The starting design was an 88-residue minibinder against a DUF2187 domain-containing protein from Vagococcus.

Target sequence: MEADKIEVGQTYTCESPLLKKSFKGTVEKIYDLSVLVDVHEFEDTDAKKVDDLNGRLVVPFYSVNPS

Starting binder sequence: SEELKKRIKSLIKQISQIYKAASDLLKEFDDPEYEELKELLEMRYELAKKLAKEIKKGKIDDESAIEKLEDILFTMQMIYKVLKSEND

Structure prediction before any mutation:
């Protein structure tokens, strides 16, 4: 997703190598090529990892998709 | 196995190294914009320290420990990359 289209406080469909499935992440902060997201709405198979990661991930812009 | 234990030791060392590198950048910048990344970095490091204690006590199998340490290291590397790219 293009950097100028990503907004703090908005929820997007995200992907990460740390999780098996796509998830919904709410953007907490935007950096040069990445966002810090708060994870909500994740597949049950990822629940343990989301808990272990305290529900926060760094996601590059190319792994952020419009909802 | 001895190979898995060598991998664990290597991951712990890499986590310590990347923590110091990222922490040094955060101190150099001294910028509130990175406070959230600093919080995330510190949380991941605390998780690694807790995991190291569990490994020493034999409370977790080596393969599970490796997976968790790899996840921690990946996150810390991503934080480091963000901090480096903000300077490029």
């Amino acid at each position: 997703m293009e950097a100028d289209k990503i907004e703090v406080g908005q929820t997007y469909t995200c992907e990460s190598p740390l999780l098996k499935k796509s998830f919904k992440g709410t953007v907490e902060k935007i950096y040069d090529l990445s966002v810090l997201v708060d994870v909500h709405e994740f597949e049950d198979t990822d629940a343990k990892k989301v808990d272990d990661l305290n529900g926060r991930l760094v996601v590059p812009f190319y792994s952020v998709n419009p909802s | 196995s001895e190979e898995l234990k060598k991998r664990i030791k290597s991951l712990i060392k890499q986590i310590s190294q990347i923590y110091k590198a990222a922490s040094d950048l955060l101190k150099e910048f001294d910028d509130p914009e990175y406070e959230e990344l600093k919080e995330l970095l510190e949380m991941r490091y605390e998780l690694a320290k807790k995991l190291a204690k569990e490994i020493k006590k034999g409370k977790i199998d080596d393969e599970s420990a490796i997976e968790k340490l790899e996840d921690i290291l990946f996150t810390m590397q991503m934080i480091y990359k963000v901090l480096k790219s903000e300077n490029d």

The binder sat on the target through its second and third helices and the loop leading into helix 2. Binder E33, Y34, E36 and L37 gathered around target K29 and Y31, while binder R44 hydrogen bonded to the backbone of target L53 and R56. On helix 3, binder E67 and D71 paired with target K49, and binder K68 with target D52. Further along, binder F74 lay against target P17 and L18, M78 against target V58, V82 against target Y31, and E86 against target D32.

All structures and outcomes here were computed, with each verdict resting on a predicted interface score and none on an experiment. Each round was compared with the best design up to that point, called the parent sequence.

## Round 1

E33K+Y34N+L37A came out behind in the prediction. The variant could not be placed reliably on the target, so only the old contacts offer clues. Binder E33 had rested against target K29, and a lysine there would bring two positive charges together. Binder Y34 and L37 had both packed against target Y31, and their replacements offered that ring less surface. Any of these could have contributed.

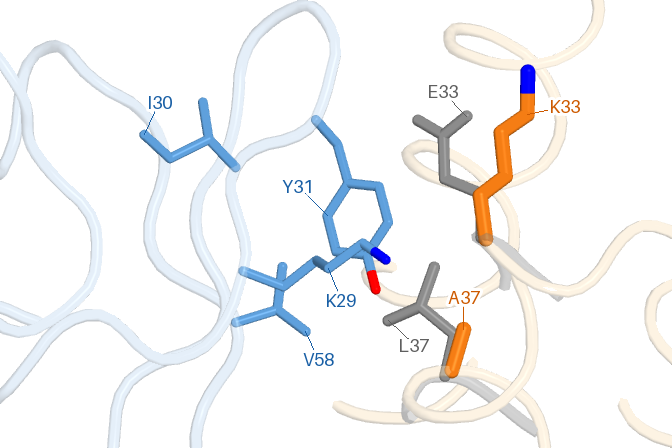
Binder swaps E33K and L37A near target K29, Y31 and V58, with the variant laid onto the earlier pose, old side chains in gray, new ones in orange and target residues in blue. Each close-up shows one of several predicted models, with close polar atoms joined by dashes; the discussion ignores those that don't recur across predictions.

## Round 2

E33I+F74N+E86D was inferior by the score, again without a trustworthy docked arrangement. Isoleucine removed the binder's acid beside target K29, and asparagine replaced the ring that had covered target P17 and L18. Binder E86 had hydrogen bonded to the backbone of target D32, which a shorter aspartate might not reach. The three effects could not be separated.

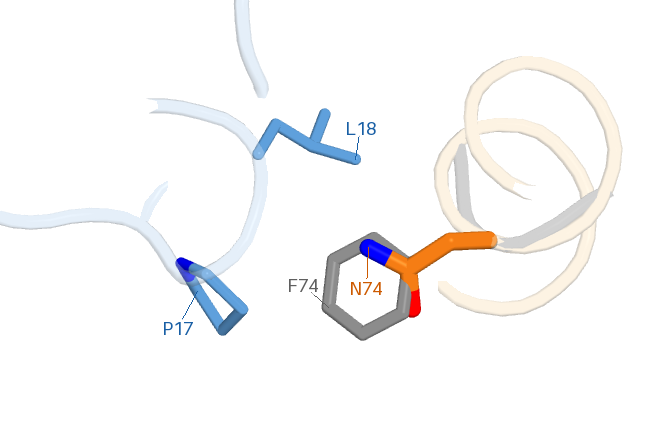
Binder F74N beside target P17 and L18, with the variant laid onto the earlier pose.

## Round 3

E33V+R44Y+F74L was predicted to be harmful, and its position on the target was uncertain. Binder R44 had packed against target L53 and bonded to the backbone of target L53 and R56. Tyrosine cannot reproduce arginine's fan of hydrogen bond donors, making it a plausible culprit, although the binder's contacts with target K29 and the P17/L18 patch were being altered too.

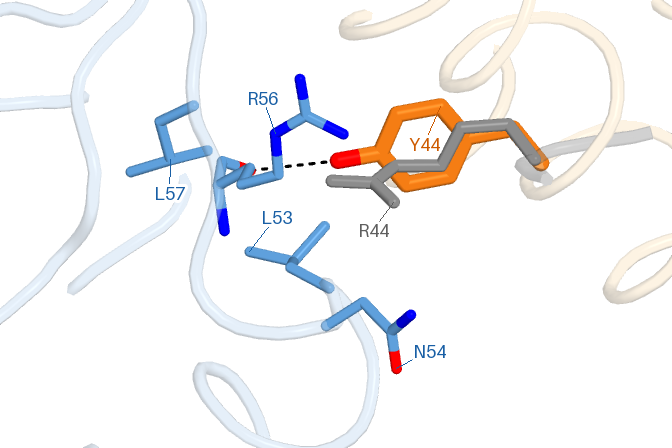
Binder R44Y with target L53, N54, R56 and L57.

## Round 4

With L37F+M78L+E86R, predicted binding was reduced. In the parent sequence, these binder positions had touched target Y31, V58 and D32, respectively. Arginine near an aspartate looks attractive on paper, but binder E86 had been bonding to that residue's backbone, and reversing the charge would change the partners it could use. No dependable pose emerged to show which swap mattered.

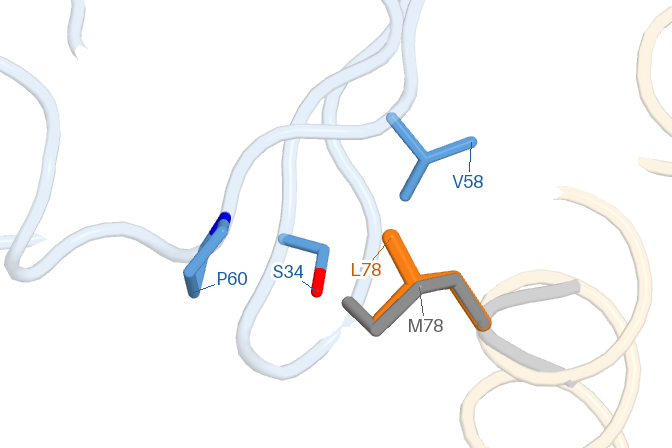
Binder M78L near target S34, V58 and P60, with the variant laid onto the earlier pose.

## Round 5

E33Y+K68R+F74Y was expected to be a weaker binder. Two swaps were conservative: arginine kept the charge with which binder K68 had paired with target D52, and tyrosine kept a ring for target P17 and L18. The third removed the acid beside target K29. The model again found no convincing placement, so the cause stayed open.

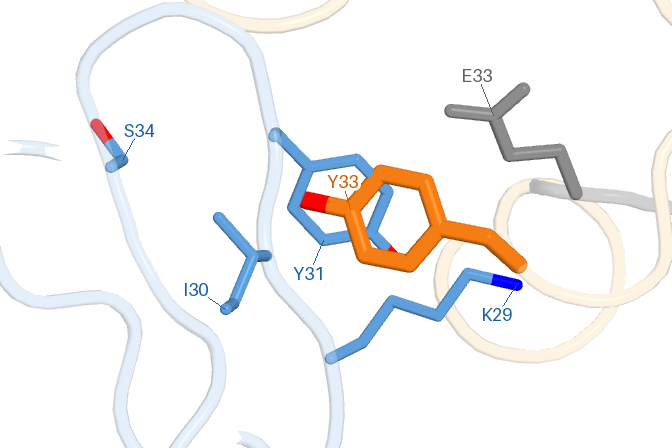
Binder E33Y near target K29, I30, Y31 and S34, with the variant laid onto the earlier pose.

## Round 6

L37N+D71V+F74L fell behind the parent sequence in the prediction, with its docking unresolved. Binder D71 had touched target L18 and formed a salt bridge with target K49. Valine gave up that charge while offering little reach, and the other swaps reduced the nonpolar surface facing target Y31, P17 and L18. The starting design remained the parent sequence.

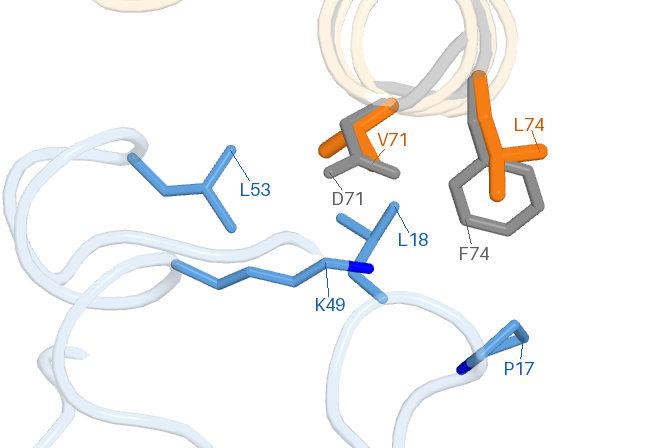
Binder F74L and D71V near target P17, L18, K49 and L53, with the variant laid onto the earlier pose.

## Round 7

L47F+D71L+V82A was far superior by the score. Binder L47 had only grazed target D52, whereas F47 packed against it. Binder L71 traded the old contacts with target L18 and K49 for packing on target D52 and L53, and binder T75 also met L53. Binder A82 let go of target Y31 and merely brushed target S34 and V58, while binder E67 lost its packing against target K49.

The likely lesson was that nonpolar packing around the target's D52/L53 helix was worth more than the salt bridge it replaced. Leucine reaches further than the valine of round 6, but different swaps accompanied each, so no single one earned the credit. All three were carried forward.

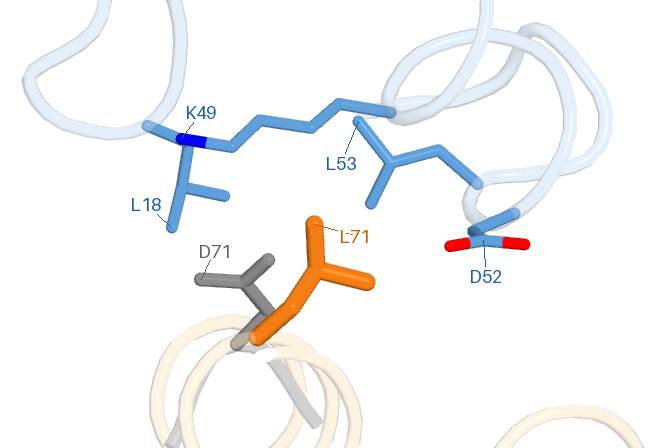
Binder D71L among target L18, K49, D52 and L53.

## Round 8

M43E+I55V+T75S improved predicted binding. Binder M43 had simply packed against target N54; glutamate kept that contact and added a hydrogen bond, a natural match for an asparagine amide. Binder position 55 had no consistent contact before or after. Binder S75 touched target L18 where threonine had touched L53, and binder M78 shifted from target V58 to P17 and L18. Binder K68 gained packing on target D52 as L71 lost it.

Either the new bond or the resettling of helix 3 could explain the gain. This variant became the parent sequence.

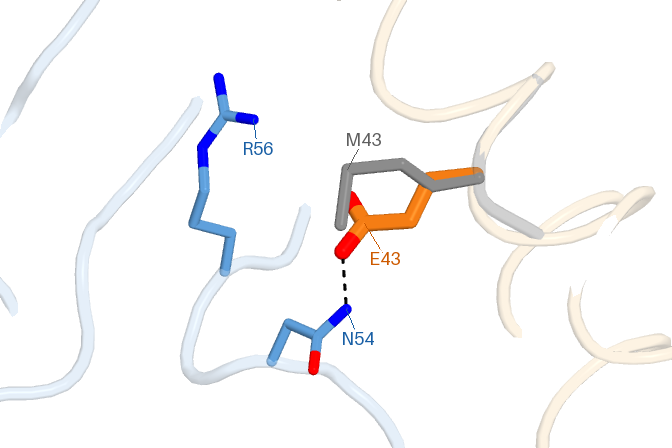
Binder M43E beside target N54 and R56.

## Round 9

L37D+E43L+M78I left predicted binding essentially unchanged. Binder D37 still packed against target Y31, hydrogen bonded to it and formed a salt bridge with target K29, while binder E36 switched its salt bridge from K29 to target R56. Binder L43 touched target N54 without the hydrogen bond, and I78 exchanged target P17 for V58 while keeping L18. Gains and losses may have cancelled, and the swaps were not kept.

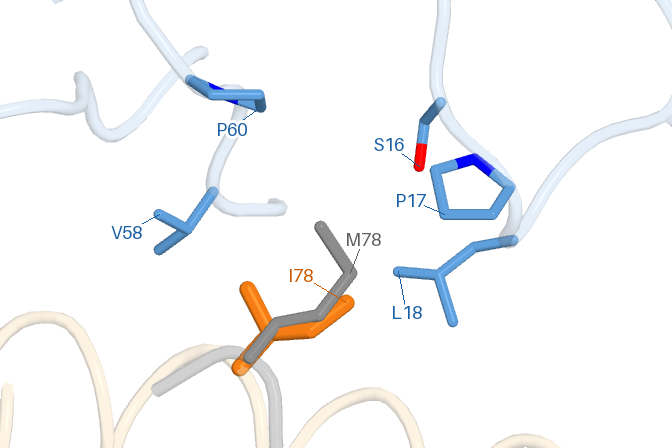
Binder M78I with target S16, P17, L18, V58 and P60.

## Round 10

E36Y+L37W+M78F came out far behind in the prediction. Binder Y36 still lay against target K29 and L36 but had no salt bridge with K29. Binder W37 reached target V58 as well as Y31, and F78 touched target P17 and P60 while losing L18. New backbone hydrogen bonds appeared elsewhere without rescuing the design. Three large rings may have disturbed the fit despite the added contacts.

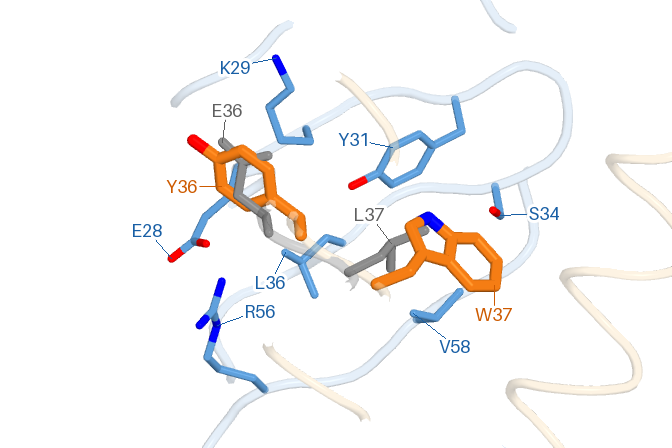
Binder E36Y and L37W among target E28, K29, Y31, S34, L36, R56 and V58.

## Round 11

E36F+E43D+F47L was expected to be a much weaker binder. Binder F36 kept the packing on target K29 and L36 but lost the salt bridge. Aspartate at binder position 43, one carbon shorter than glutamate, scarcely reached target N54, suggesting that length mattered there beyond charge. Binder L47 still touched target D52, though with a smaller side chain than the phenylalanine introduced in round 7.

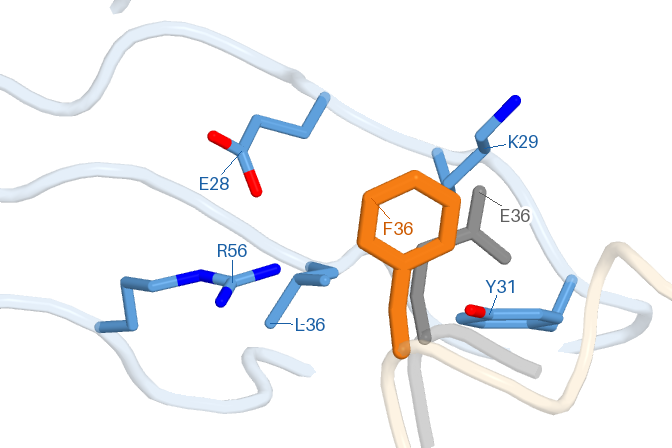
Binder E36F near target E28, K29, Y31, L36 and R56.

## Round 12

L37N+E67D+I79F was predicted to be very harmful. Binder N37 replaced packing on target Y31 with a hydrogen bond, and binder Y34 lost contact with that ring. Shortening binder E67 broke its salt bridge with target K48. Binder F79 packed against target Y31 and V58, where isoleucine had only skimmed V58. Since aspartate at position 37 had been tolerated in round 9, polarity alone was an unlikely explanation; the lost bridge or crowding by F79 may have contributed.

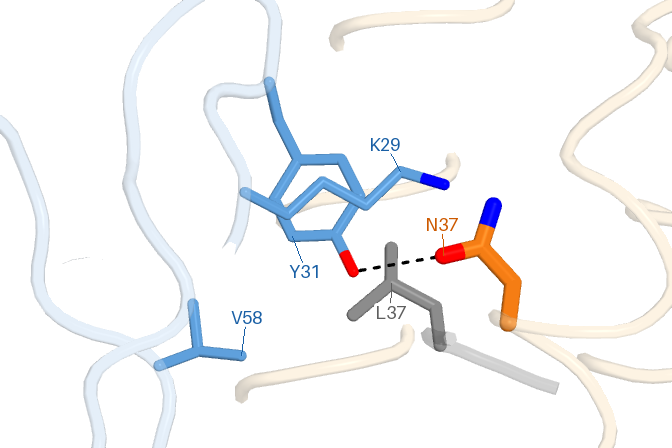
Binder L37N with target K29, Y31 and V58.

## Round 13

E36I+E43G+K68A was far inferior by the score. Binder I36 touched target K29 without pairing with its charge, G43 had no side chain to offer target N54, and A68 lost the salt bridge and nearly all contact with target D52. Binder R44 also stopped packing against target L53. Polar links disappeared across the interface at once, and glycine may also have destabilized helix 2.

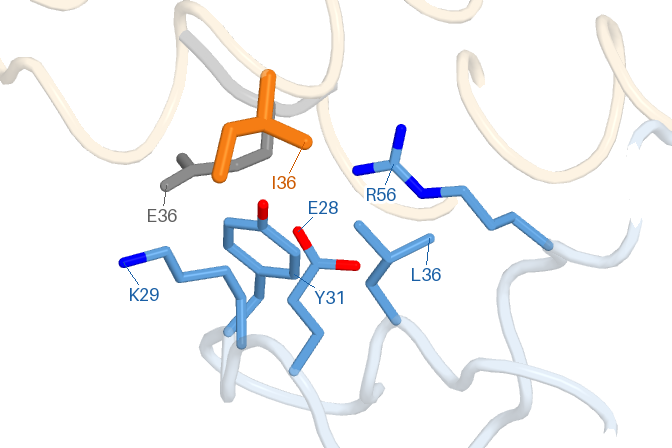
Binder E36I near target E28, K29, Y31, L36 and R56.

## Round 14

Y34L+E36D+E86Q was predicted to be harmless, with no clear gain. Binder L34 packed against target Y31 as tyrosine had. Binder Q86 kept the backbone hydrogen bond to target D32 and removed the like-charge pairing, though it no longer packed against Y31.

Binder D36 made only glancing contacts and lost the salt bridge with target K29. That bridge therefore seemed dispensable, and its loss alone probably did not explain rounds 10, 11 and 13. The parent sequence stayed as it was.

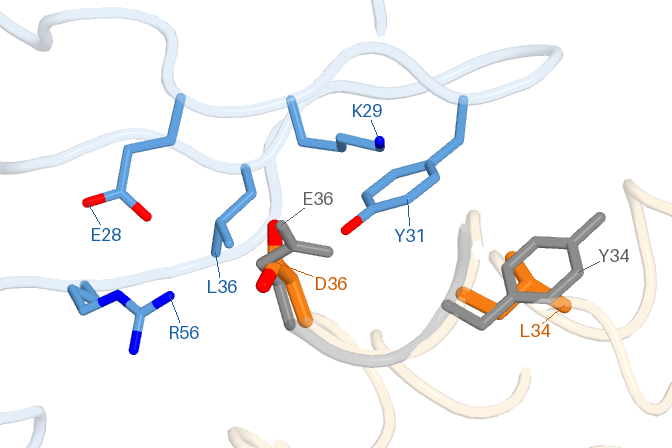
Binder E36D and Y34L near target E28, K29, Y31, L36 and R56.

## Round 15

Y34L+F74E+S85E came out ahead in the prediction. Binder L34 again held target Y31, and E85 packed against target L33 as serine had. Binder E74 kept contact with target L18, presumably through its carbon stem, but gave up P17. These contacts did not explain the improvement. They did show that this design could do without a ring at position 74, which the early rounds might have made seem essential. All three swaps entered the parent sequence.

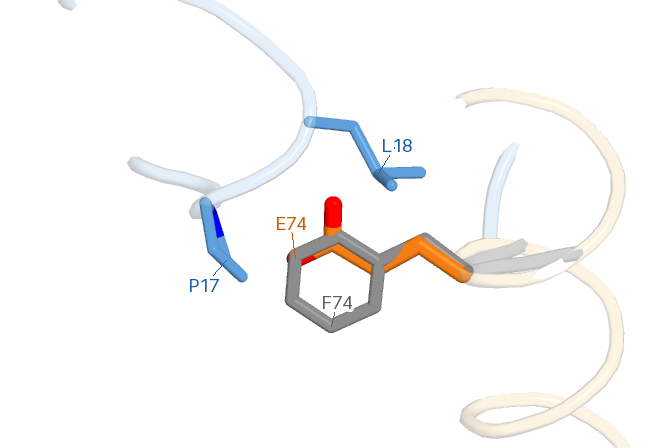
Binder F74E beside target P17 and L18.

## Round 16

With E33D+L37I+E43Y, predicted binding was reduced. Binder D33 retained the salt bridge that E33 had by then formed with target K29, and I37 still packed against target Y31. Binder Y43 touched target N54 without a hydrogen bond, and contacts shifted around binder E85 and E86. The lost bond may have mattered, but round 9 had absorbed the same loss, so tyrosine's bulk or the other swaps could also have been responsible.

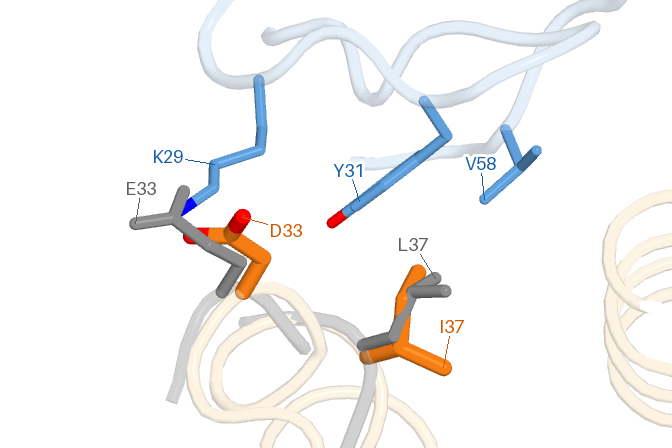
Binder E33D and L37I with target K29, Y31 and V58.

## The final design and what the predictions favor

The best design came from round 15 and carried Y34L+M43E+L47F+I55V+D71L+F74E+T75S+V82A+S85E. It was far superior to the start by the score, and its interface was predicted with confidence.

Final binder sequence: SEELKKRIKSLIKQISQIYKAASDLLKEFDDPELEELKELLEERYEFAKKLAKEVKKGKIDDESAIEKLELILESMQMIYKALKEEND

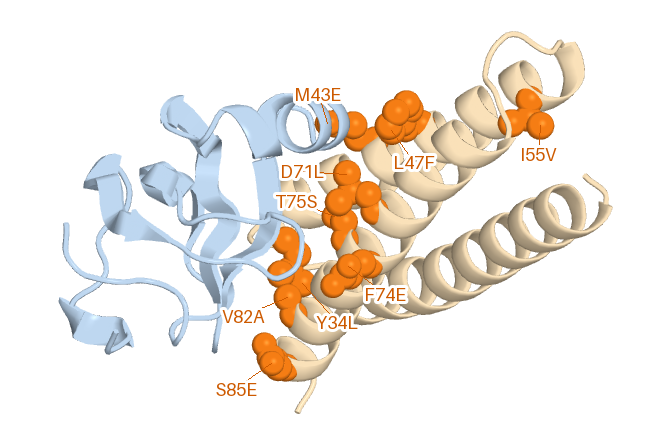
The whole final complex, with the target in pale blue, the binder in pale orange and side chains that differ from the start as orange spheres.

The predictions favored nonpolar packing around target D52, L53 and L18. Binder F47 and L71 arrived with the largest gain, and L71 finished against target L18, K49 and L53, with binder M78 covering target P17 and L18. Around this patch, the best design used long polar side chains: binder K68 paired with target D52, R44 bonded to the backbone of target L53 and R56, and E43 reached target N54.

Near target K29 and Y31, the predictions favored acids at binder positions 33 and 36 and leucines at 34 and 37, although aspartate at 37 was tolerated. Glutamate or glutamine at binder position 86 could hold the backbone of target D32.

Because swaps always came in threes, the warnings remained inferences. The predictions argued against hydrophobic residues at binder position 36, very short side chains at 43 or 68, replacing R44, and adding large rings at 37, 78 or 79 beside target Y31 and V58.